# Side-chain replacements in a minibinder against a Clostridium septicum MGA domain protein

The target is the M protein trans-acting positive regulator (MGA) HTH domain-containing protein from Clostridium septicum.

Target sequence: MFKENLLESSEKIEIEILKTLYINNGNFSKYNFCNELHISFPTLKLYIKNINMMFSNHCNGQASIHIIKETILLKYKTDISLDNFISIYRKFIKI

Starting minibinder: SAQQKVLKELDALSKEAKKKGDKDLKKLVKAIGELAVYIAKGDPKKAEKAEKEVKKAAKKAGQEDLAKKAIELIKKNPNDPAFEMLGLALILNS

Predicted complex (target, then binder):
């Protein structure tokens, strides 16, 4: 049985941002993020800041999300394991 | 790629389920997510249960072809953490 009660809505949105970037080859429109998530751009920036802080703390800064004009870009060094992305959130989900 | 196409189709299905409030689609999306997570964690009993639920929910939702593709893709990539991340996203946002 999967349990979801340990994650706050902010962590769910962060995972959605990471998934969206992953399935779109590391880039996505900031306009589309705001529209689809029903959030303001300042709020999107706060989520991105939180994700980047987690990358710094848990992945030695080997990945980061950048805002370049209209584009949200996930950059990472070659050979980074996606396991580092998942480990950020795995501890908050009893599965 | 064919893999990327399936991933985008699953994401589209998840968004459709949420937009329409479609209980049958939501059950299917959640079951696919659970299958991906349990295969990534190496739990064959829970993976088998999740796969049966995917097939059952897919029939009820009329999505048998996409579900078949999803099962095949997930099983082909049992140690890929990207599928665990996808699975978590599908579960949490369904």
């Amino acid at each position: 049985m999967f349990k979801e009660n340990l994650l706050e809505s902010s962590e769910k949105i962060e995972i959605e941002i990471l998934k969206t970037l992953y399935i779109n080859n590391g880039n996505f429109s900031k306009y589309n993020f705001c529209n689809e998530l029903h959030i303001s751009f300042p709020t999107l920036k706060l989520y991105i800041k939180n994700i980047n802080m987690m990358f710094s703390n848990h992945c030695n800064g080997q990945a980061s999300i950048h805002i370049i004009k209209e584009t949200i870009l996930l950059k990472y060094k070659t050979d980074i394991s996606l396991d580092n992305f998942i480990s950020i959130y795995r501890k908050f989900i009893k599965i | 790629s064919a893999q990327q196409k399936v991933l985008k189709e699953l994401d589209a299905l998840s968004k459709e389920a949420k937009k329409k409030g479609d209980k049958d689609l939501k059950k299917l999306v959640k079951a696919i997510g659970e299958l991906a997570v349990y295969i990534a964690k190496g739990d064959p009993k829970k993976a088998e249960k999740a796969e049966k639920e995917v097939k059952k929910a897919a029939k009820k939702a009329g999505q048998e072809d996409l579900a078949k593709k999803a099962i095949e893709l997930i099983k082909k990539n049992p140690n890929d953490p990207a599928f665990e991340m996808l699975g978590l996203a599908l579960i949490l946002n369904s």

Nothing here has been measured: all structures and effects on binding are computed predictions.

## The target's terminal regions and helical face

With Y38F, the binder is predicted to bind about as tightly as the starting design, which remains the running best. In binder helix 2, Y38 only grazes target F2, whereas phenylalanine rests against I95, the target's last residue. The hydroxyl therefore seems dispensable.

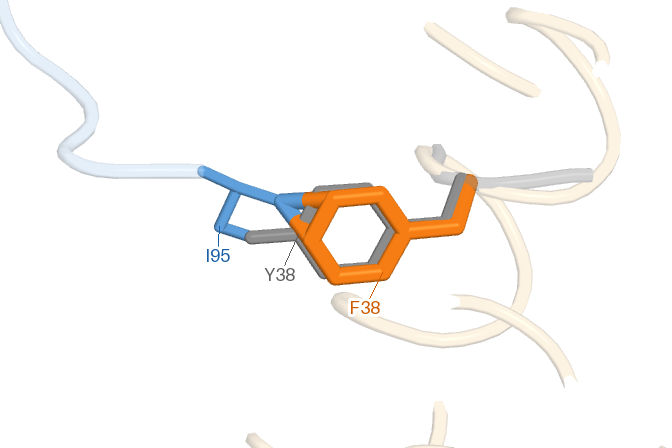
Y38F beside target I95, with the old binder laid onto the new pose, the old side chain gray, the new one orange and target residues blue. These views use one predicted model apiece and draw its polar contacts as dashes; some don't hold up in repeat predictions, and the text doesn't count them.

If we introduce L7A and M85L, the prediction is tighter binding, and this variant becomes the running best. Position 7, in binder helix 1, brushes target I23 both before and after. In helix 5, M85 lies against target L18, Y22 and I86, while leucine keeps only L18 in this model, and binder L92 gains target I15. The less flexible leucine may suit this hydrophobic patch, but neither replacement can be credited separately.

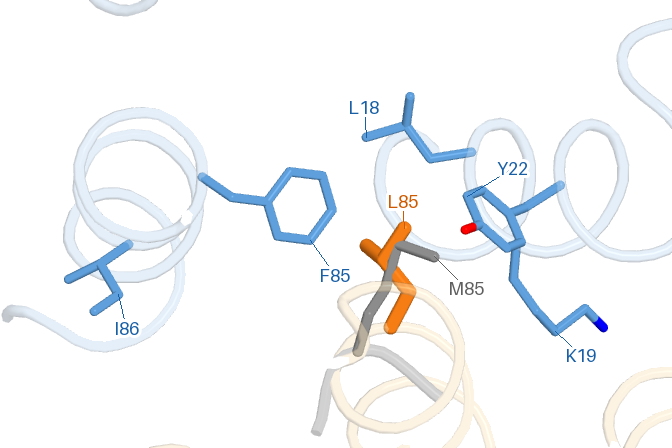
M85L with target L18, K19, Y22, F85 and I86.

Taken alone, the E34W variant may well bind as tightly as the running best, in the model's estimate, and is not kept. Binder E34, in helix 2, has no persistent target contact. Tryptophan reaches target I95, but binder L92 loses target I15, so the changes may offset each other.

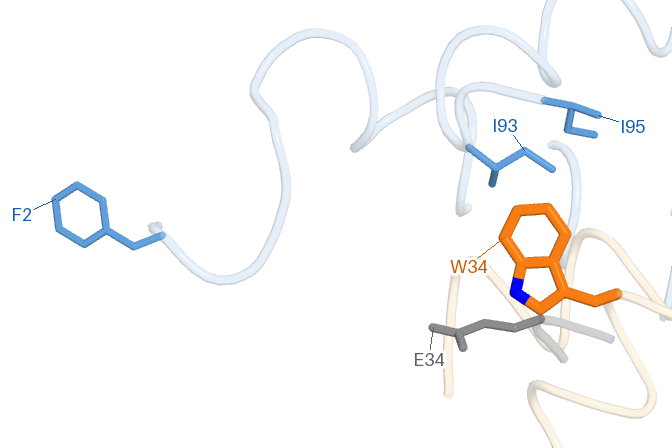
E34W with target F2, I93 and I95.

The next trial is I91V, and predicted affinity is maintained. In binder helix 5, I91 makes no lasting contact, and valine only skims target E4 and I95. Removing a carbon at this peripheral position seems to matter little, and the running best stands.

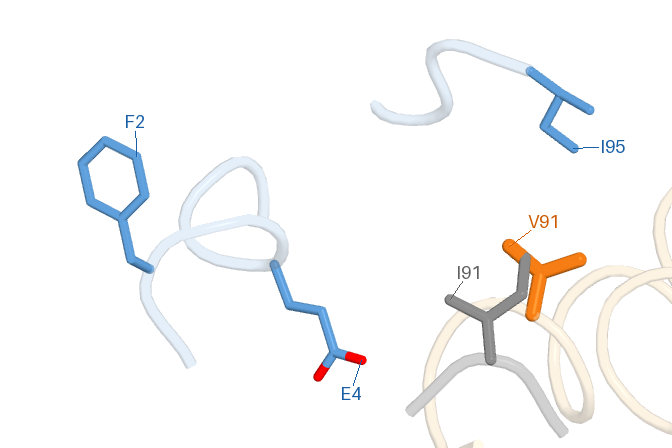
I91V with target F2, E4 and I95.

For Q4R with L88D, computed affinity is diminished relative to the running best, and both are dropped. Binder Q4, in helix 1, hydrogen-bonds to target N25 and the I23 backbone. Arginine bonds to the target's Y22 backbone instead and lies along Y22, I23 and N25. In binder helix 5, aspartate gives up the contacts of L88 with target I15 and I93, while binder K41 gains target M1. Placing a charge beside nonpolar residues is the likelier cause, although the trial does not isolate it.

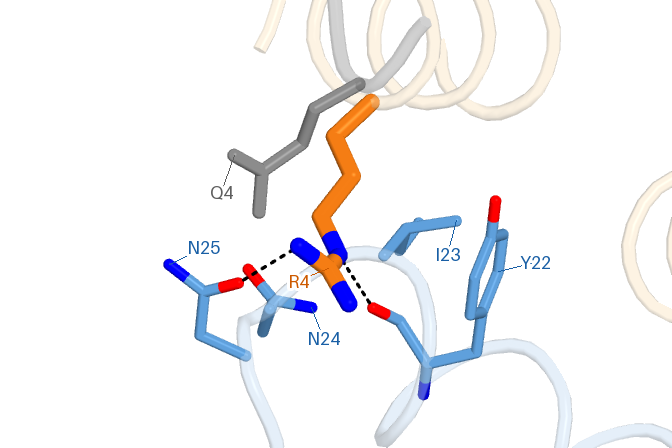
Q4R with target Y22, I23, N24 and N25.

With K8E, the binder is expected to bind far less tightly, and the replacement is discarded. Binder K8, in helix 1, leans on target I23, and with glutamate the complex cannot be modelled reliably. The shorter side chain may cover I23 poorly, and its negative charge may be unwelcome so near binder D11.

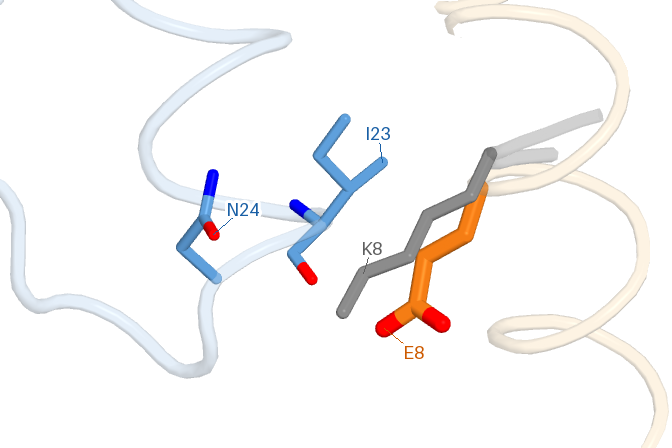
K8E with target I23 and N24.

If we introduce L10I, the model shows much tighter binding, making this the running best. Neither side chain at this helix 1 position holds a target contact. Elsewhere, binder Q4 settles against target Y22, binder K8 hydrogen-bonds to target N24, and binder K41 meets target R90. Hydrogen bonds from binder Q4 to target N25 and from binder N93 to target E16 disappear. The effect is presumably indirect, perhaps a change in how helix 1 sits within the binder.

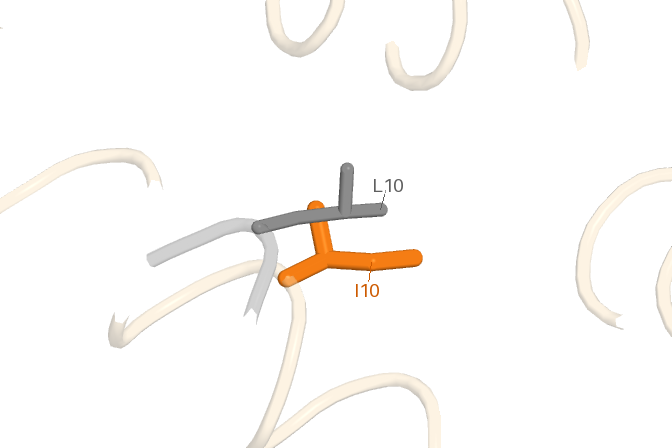
L10I, with no target residue close enough to be drawn.

## The edge near target K12 and I95

On its own, the L92Q variant is predicted to bind about as tightly as the running best, which stays unchanged. Near the end of binder helix 5, L92 touches target K12 and I93. Glutamine retains only K12, while binder N93 regains its hydrogen bond to target E16. This edge apparently tolerates a polar side chain.

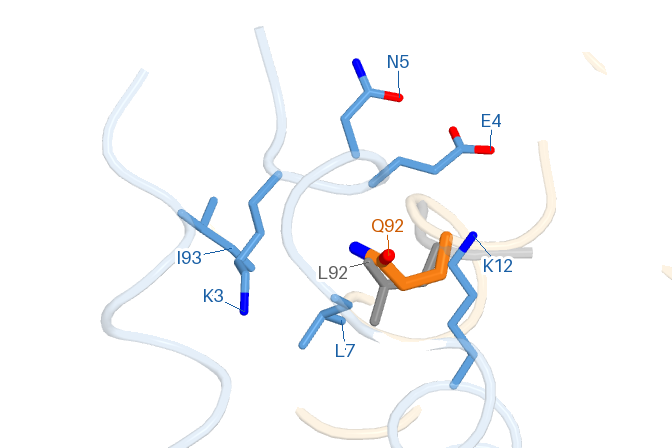
L92Q with target K3, E4, N5, L7, K12 and I93.

The following trial pairs Y38L with K46M, and modelled affinity holds steady, so neither is adopted. Leucine preserves the contact of binder Y38 with target I95. Binder K46, in helix 3, rests on that same residue and hydrogen-bonds to its backbone, whereas methionine scarcely reaches it. Interactions with the target's chain end seem to contribute little.

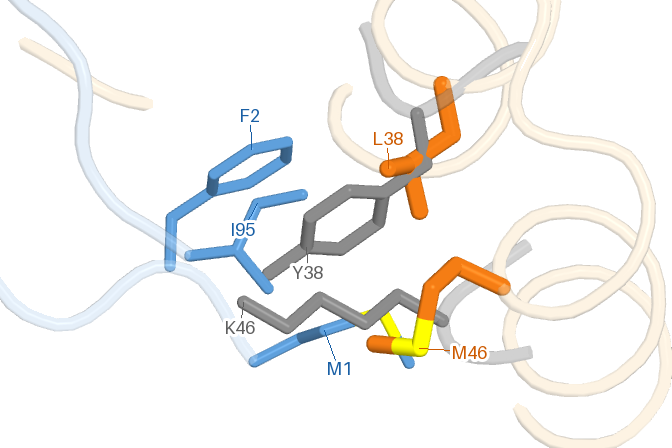
Y38L and K46M with target M1, F2 and I95.

## The surface around target K19 and Y22

For D11S, predicted affinity falls far below that of the running best, and aspartate stays. Binder D11, in helix 1, forms a salt bridge with target K19 and touches I23, although it also lies near the like-charged E16. Serine yields no dependable model of the complex. Being short and neutral, it cannot replace the salt bridge, which probably outweighs any repulsion from target E16.

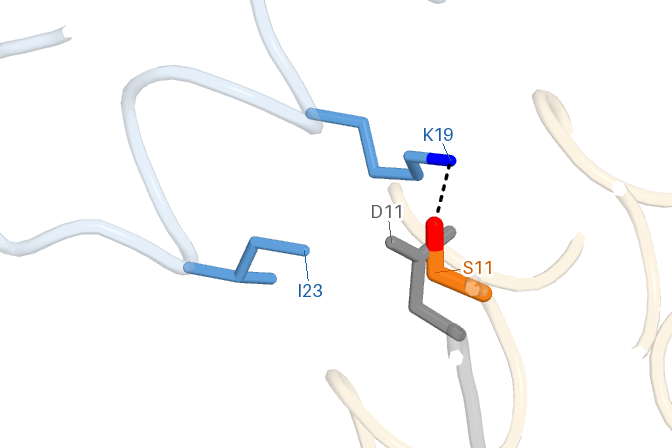
D11S with target K19 and I23.

With P81R, the binder appears in the model to bind less tightly, and proline is retained. Binder P81, early in helix 5, sits against target Y22, D79 and L82. Arginine keeps Y22, reaches I86 and forms a salt bridge with D83, but approaches the positive R90. Binder L88 also loses target I15, while binder E84 no longer sits close to the like-charged target D83. The electrostatic gains apparently fail to offset the new repulsion and the loss of a compact, rigid residue.

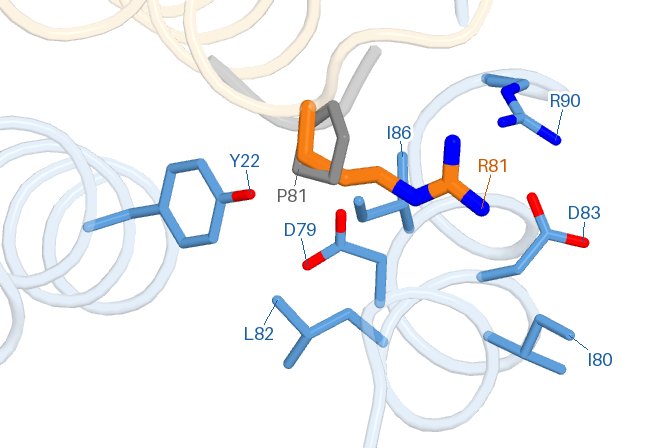
P81R with target Y22, D79, I80, L82, D83, I86 and R90.

If we introduce L85V, predicted binding becomes much looser, and the running best keeps its leucine. Both side chains meet target L18, K19, Y22 and I86, so these contacts alone do not explain the drop. Elsewhere, binder Q4 loses target Y22, and binder K8 and K46 lose their hydrogen bonds to the target, while binder Q4 and N93 regain theirs. Valine is shorter and less suited to helices, and may fill the site incompletely.

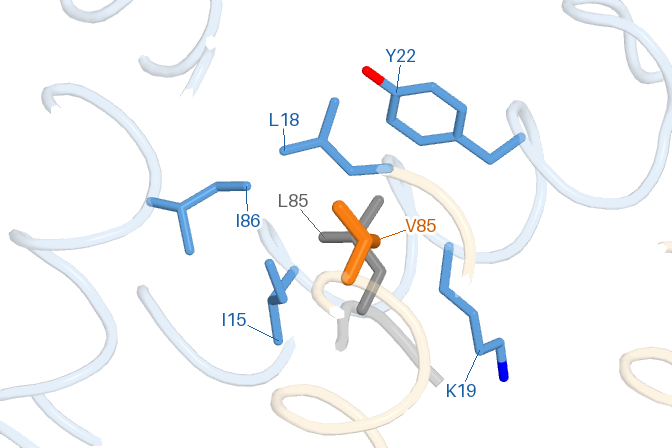
L85V with target I15, L18, K19, Y22 and I86.

By itself, the L85Y variant is expected to bind far less tightly than the running best, and it is set aside. Tyrosine keeps the leucine's partners and reaches target F85, hydrogen-bonding to its backbone, while binder K41 loses target R90. Together with valine, this suggests that close fit matters more than added contacts, with the ring perhaps too bulky.

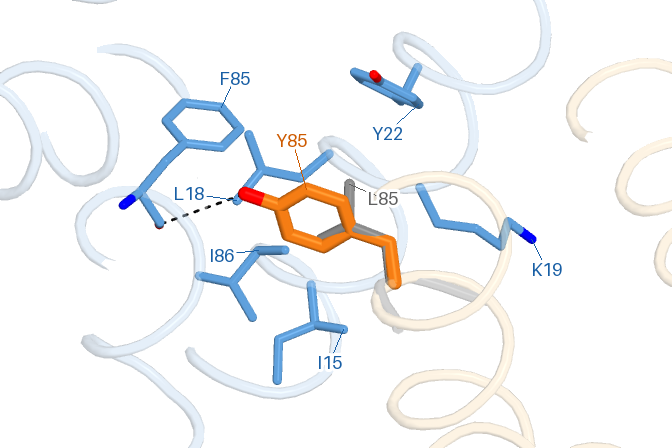
L85Y with target I15, L18, K19, Y22, F85 and I86.

The next replacement is Q3P, and computed affinity improves, giving a new running best. Neither residue maintains a target contact from this position at the start of binder helix 1. However, binder D80, in a loop, now touches and hydrogen-bonds to target Y22, and binder P81 gains target I86. Proline is often accommodated in a helix's first turn and may adjust the pose indirectly, though the mechanism is unclear.

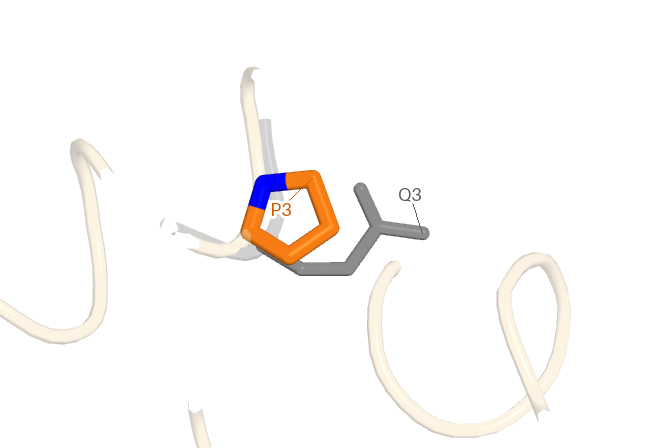
Q3P, with no target residue close enough to be drawn.

## Binder helices 2 and 5 and the loop at position 80

For D80L with L88G, modelled affinity drops sharply, and the pair is rejected. Leucine abandons the interactions of binder D80 with target Y22 and only grazes L82 and I86. Glycine loses the hold of binder L88 on target I15 and hardly reaches I93. Binder L85 also loses I15, although binder P81 and L92 gain target L82 and K12, respectively. Glycine probably leaves a gap and loosens helix 5, but either replacement could be responsible.

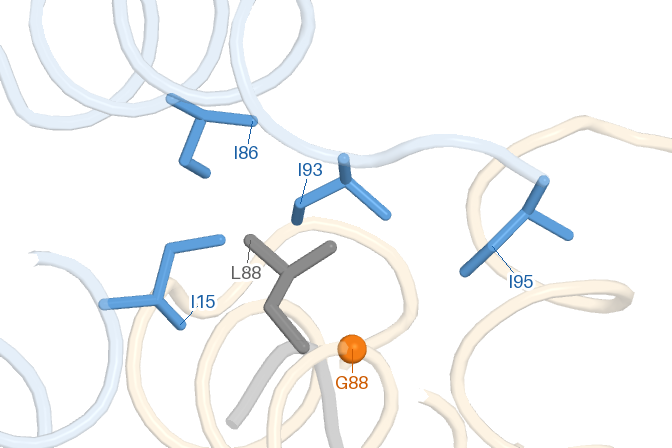
L88G with target I15, I86, I93 and I95.

With E34D, the binder is predicted to bind just as tightly, and the running best is unchanged. Binder E34 has no regular partner, and aspartate merely brushes target I95. Binder D80 loses its interactions with target Y22, and binder P81 loses target I86, which suggests that these contacts are not essential.

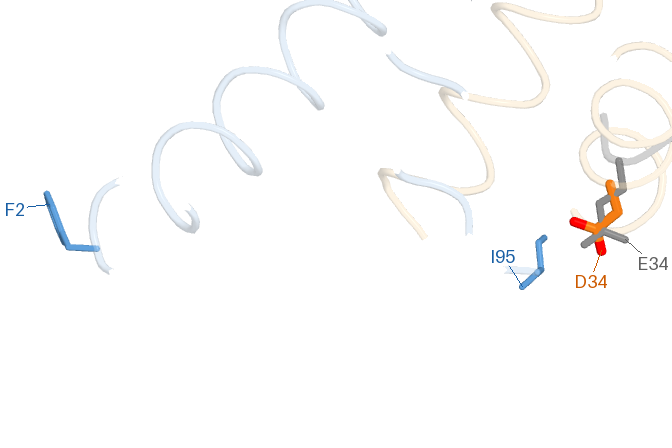
E34D with target F2 and I95.

If we introduce V37A, the prediction is steady binding, and valine stays. Neither residue engages the target consistently from binder helix 2. Binder P81 gains target L82, while binder K41 loses target R90. Hydrogen bonds from binder Y38 to the target's I95 backbone and from binder D80 to target Y22 also lapse, apparently at little net cost.

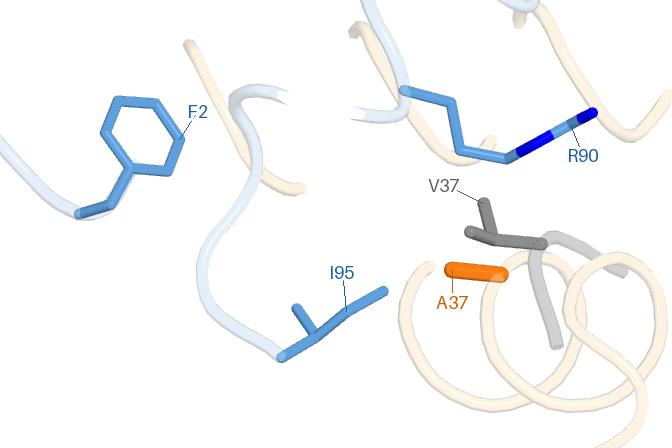
V37A with target F2, R90 and I95.

Taken together, E34I and D80F are expected to bind the target far less tightly than the running best, and neither is carried forward. Binder position 34 remains out of contact. Phenylalanine at binder position 80 still touches target Y22 but cannot hydrogen-bond to it, and binder K8 and L88 lose their links to target N24 and I15, respectively. Since position 34 tolerates other replacements, suspicion falls on position 80. The hydrogen bond to Y22 lapses harmlessly in other trials, so a bulky nonpolar group may instead disturb the loop.

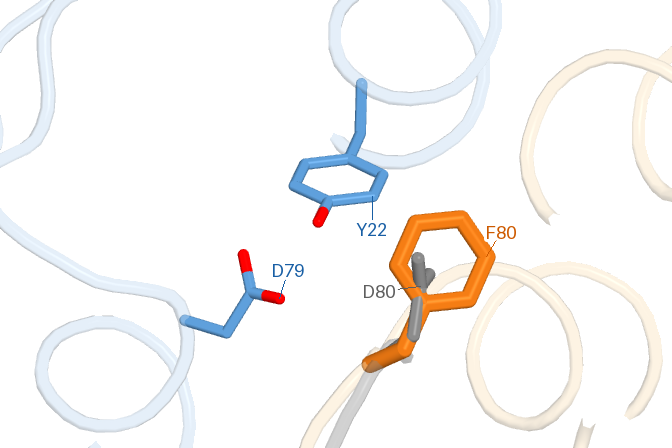
D80F with target Y22 and D79.

For L85N, predicted affinity is greatly diminished, and the running best stands. Binder L85 nestles among target I15, L18, K19, Y22 and I86, whereas asparagine leaves the binder without a trustworthy placement. A polar amide is probably a poor match for this largely nonpolar site.

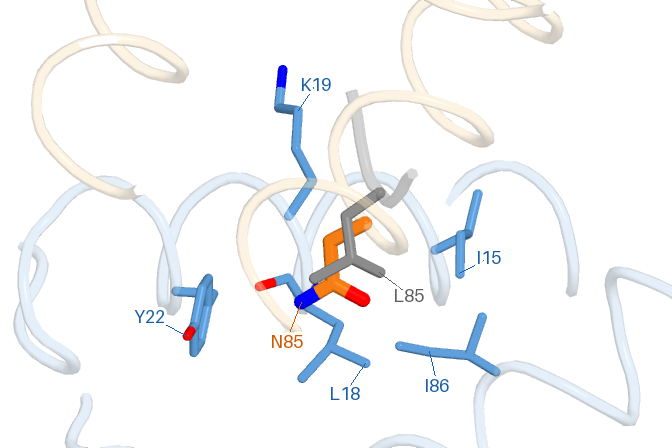
L85N with target I15, L18, K19, Y22 and I86, the variant laid onto the earlier design's pose.

## What the predictions favor at this interface

The best design overall carries Q3P, L7A, L10I and M85L. It is predicted to bind far more tightly than the starting design, and its interface is modelled with confidence.

Final sequence: SAPQKVAKEIDALSKEAKKKGDKDLKKLVKAIGELAVYIAKGDPKKAEKAEKEVKKAAKKAGQEDLAKKAIELIKKNPNDPAFELLGLALILNS

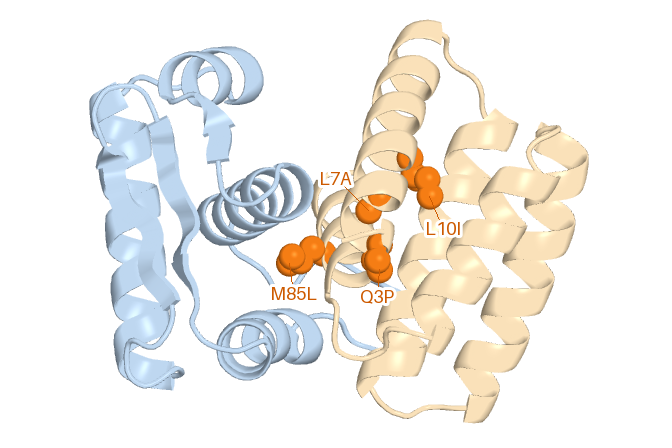
The whole final complex, with the target pale blue, the binder pale orange and side chains that differ from the start shown as orange spheres.

The predictions favor a closely fitted hydrophobic center on binder helix 5. Leucine at position 85 suits the site formed by target I15, L18, K19, Y22 and I86, where valine, tyrosine and asparagine all fare much worse. Proline at binder position 81 is preferred over arginine. Leucine at position 88, covering target I15 and I93, and aspartate at position 80 are also worth keeping, although both are replaced only in paired trials.

On binder helix 1, the predictions favor an acidic residue at position 11 opposite target K19, and lysine at position 8 beside target I23 and N24. Proline at position 3 and isoleucine at position 10 help without contacting the target. Binder positions 34, 37, 38, 46, 91 and 92 tolerate some variation but offer no clear gain.

The changes to avoid are a misfitting or polar side chain at binder position 85, loss of the charge at 11, charge reversal at 8 and arginine at 81. Less certainly, the predictions also disfavor aspartate or glycine at 88 and bulky hydrophobic residues at 80.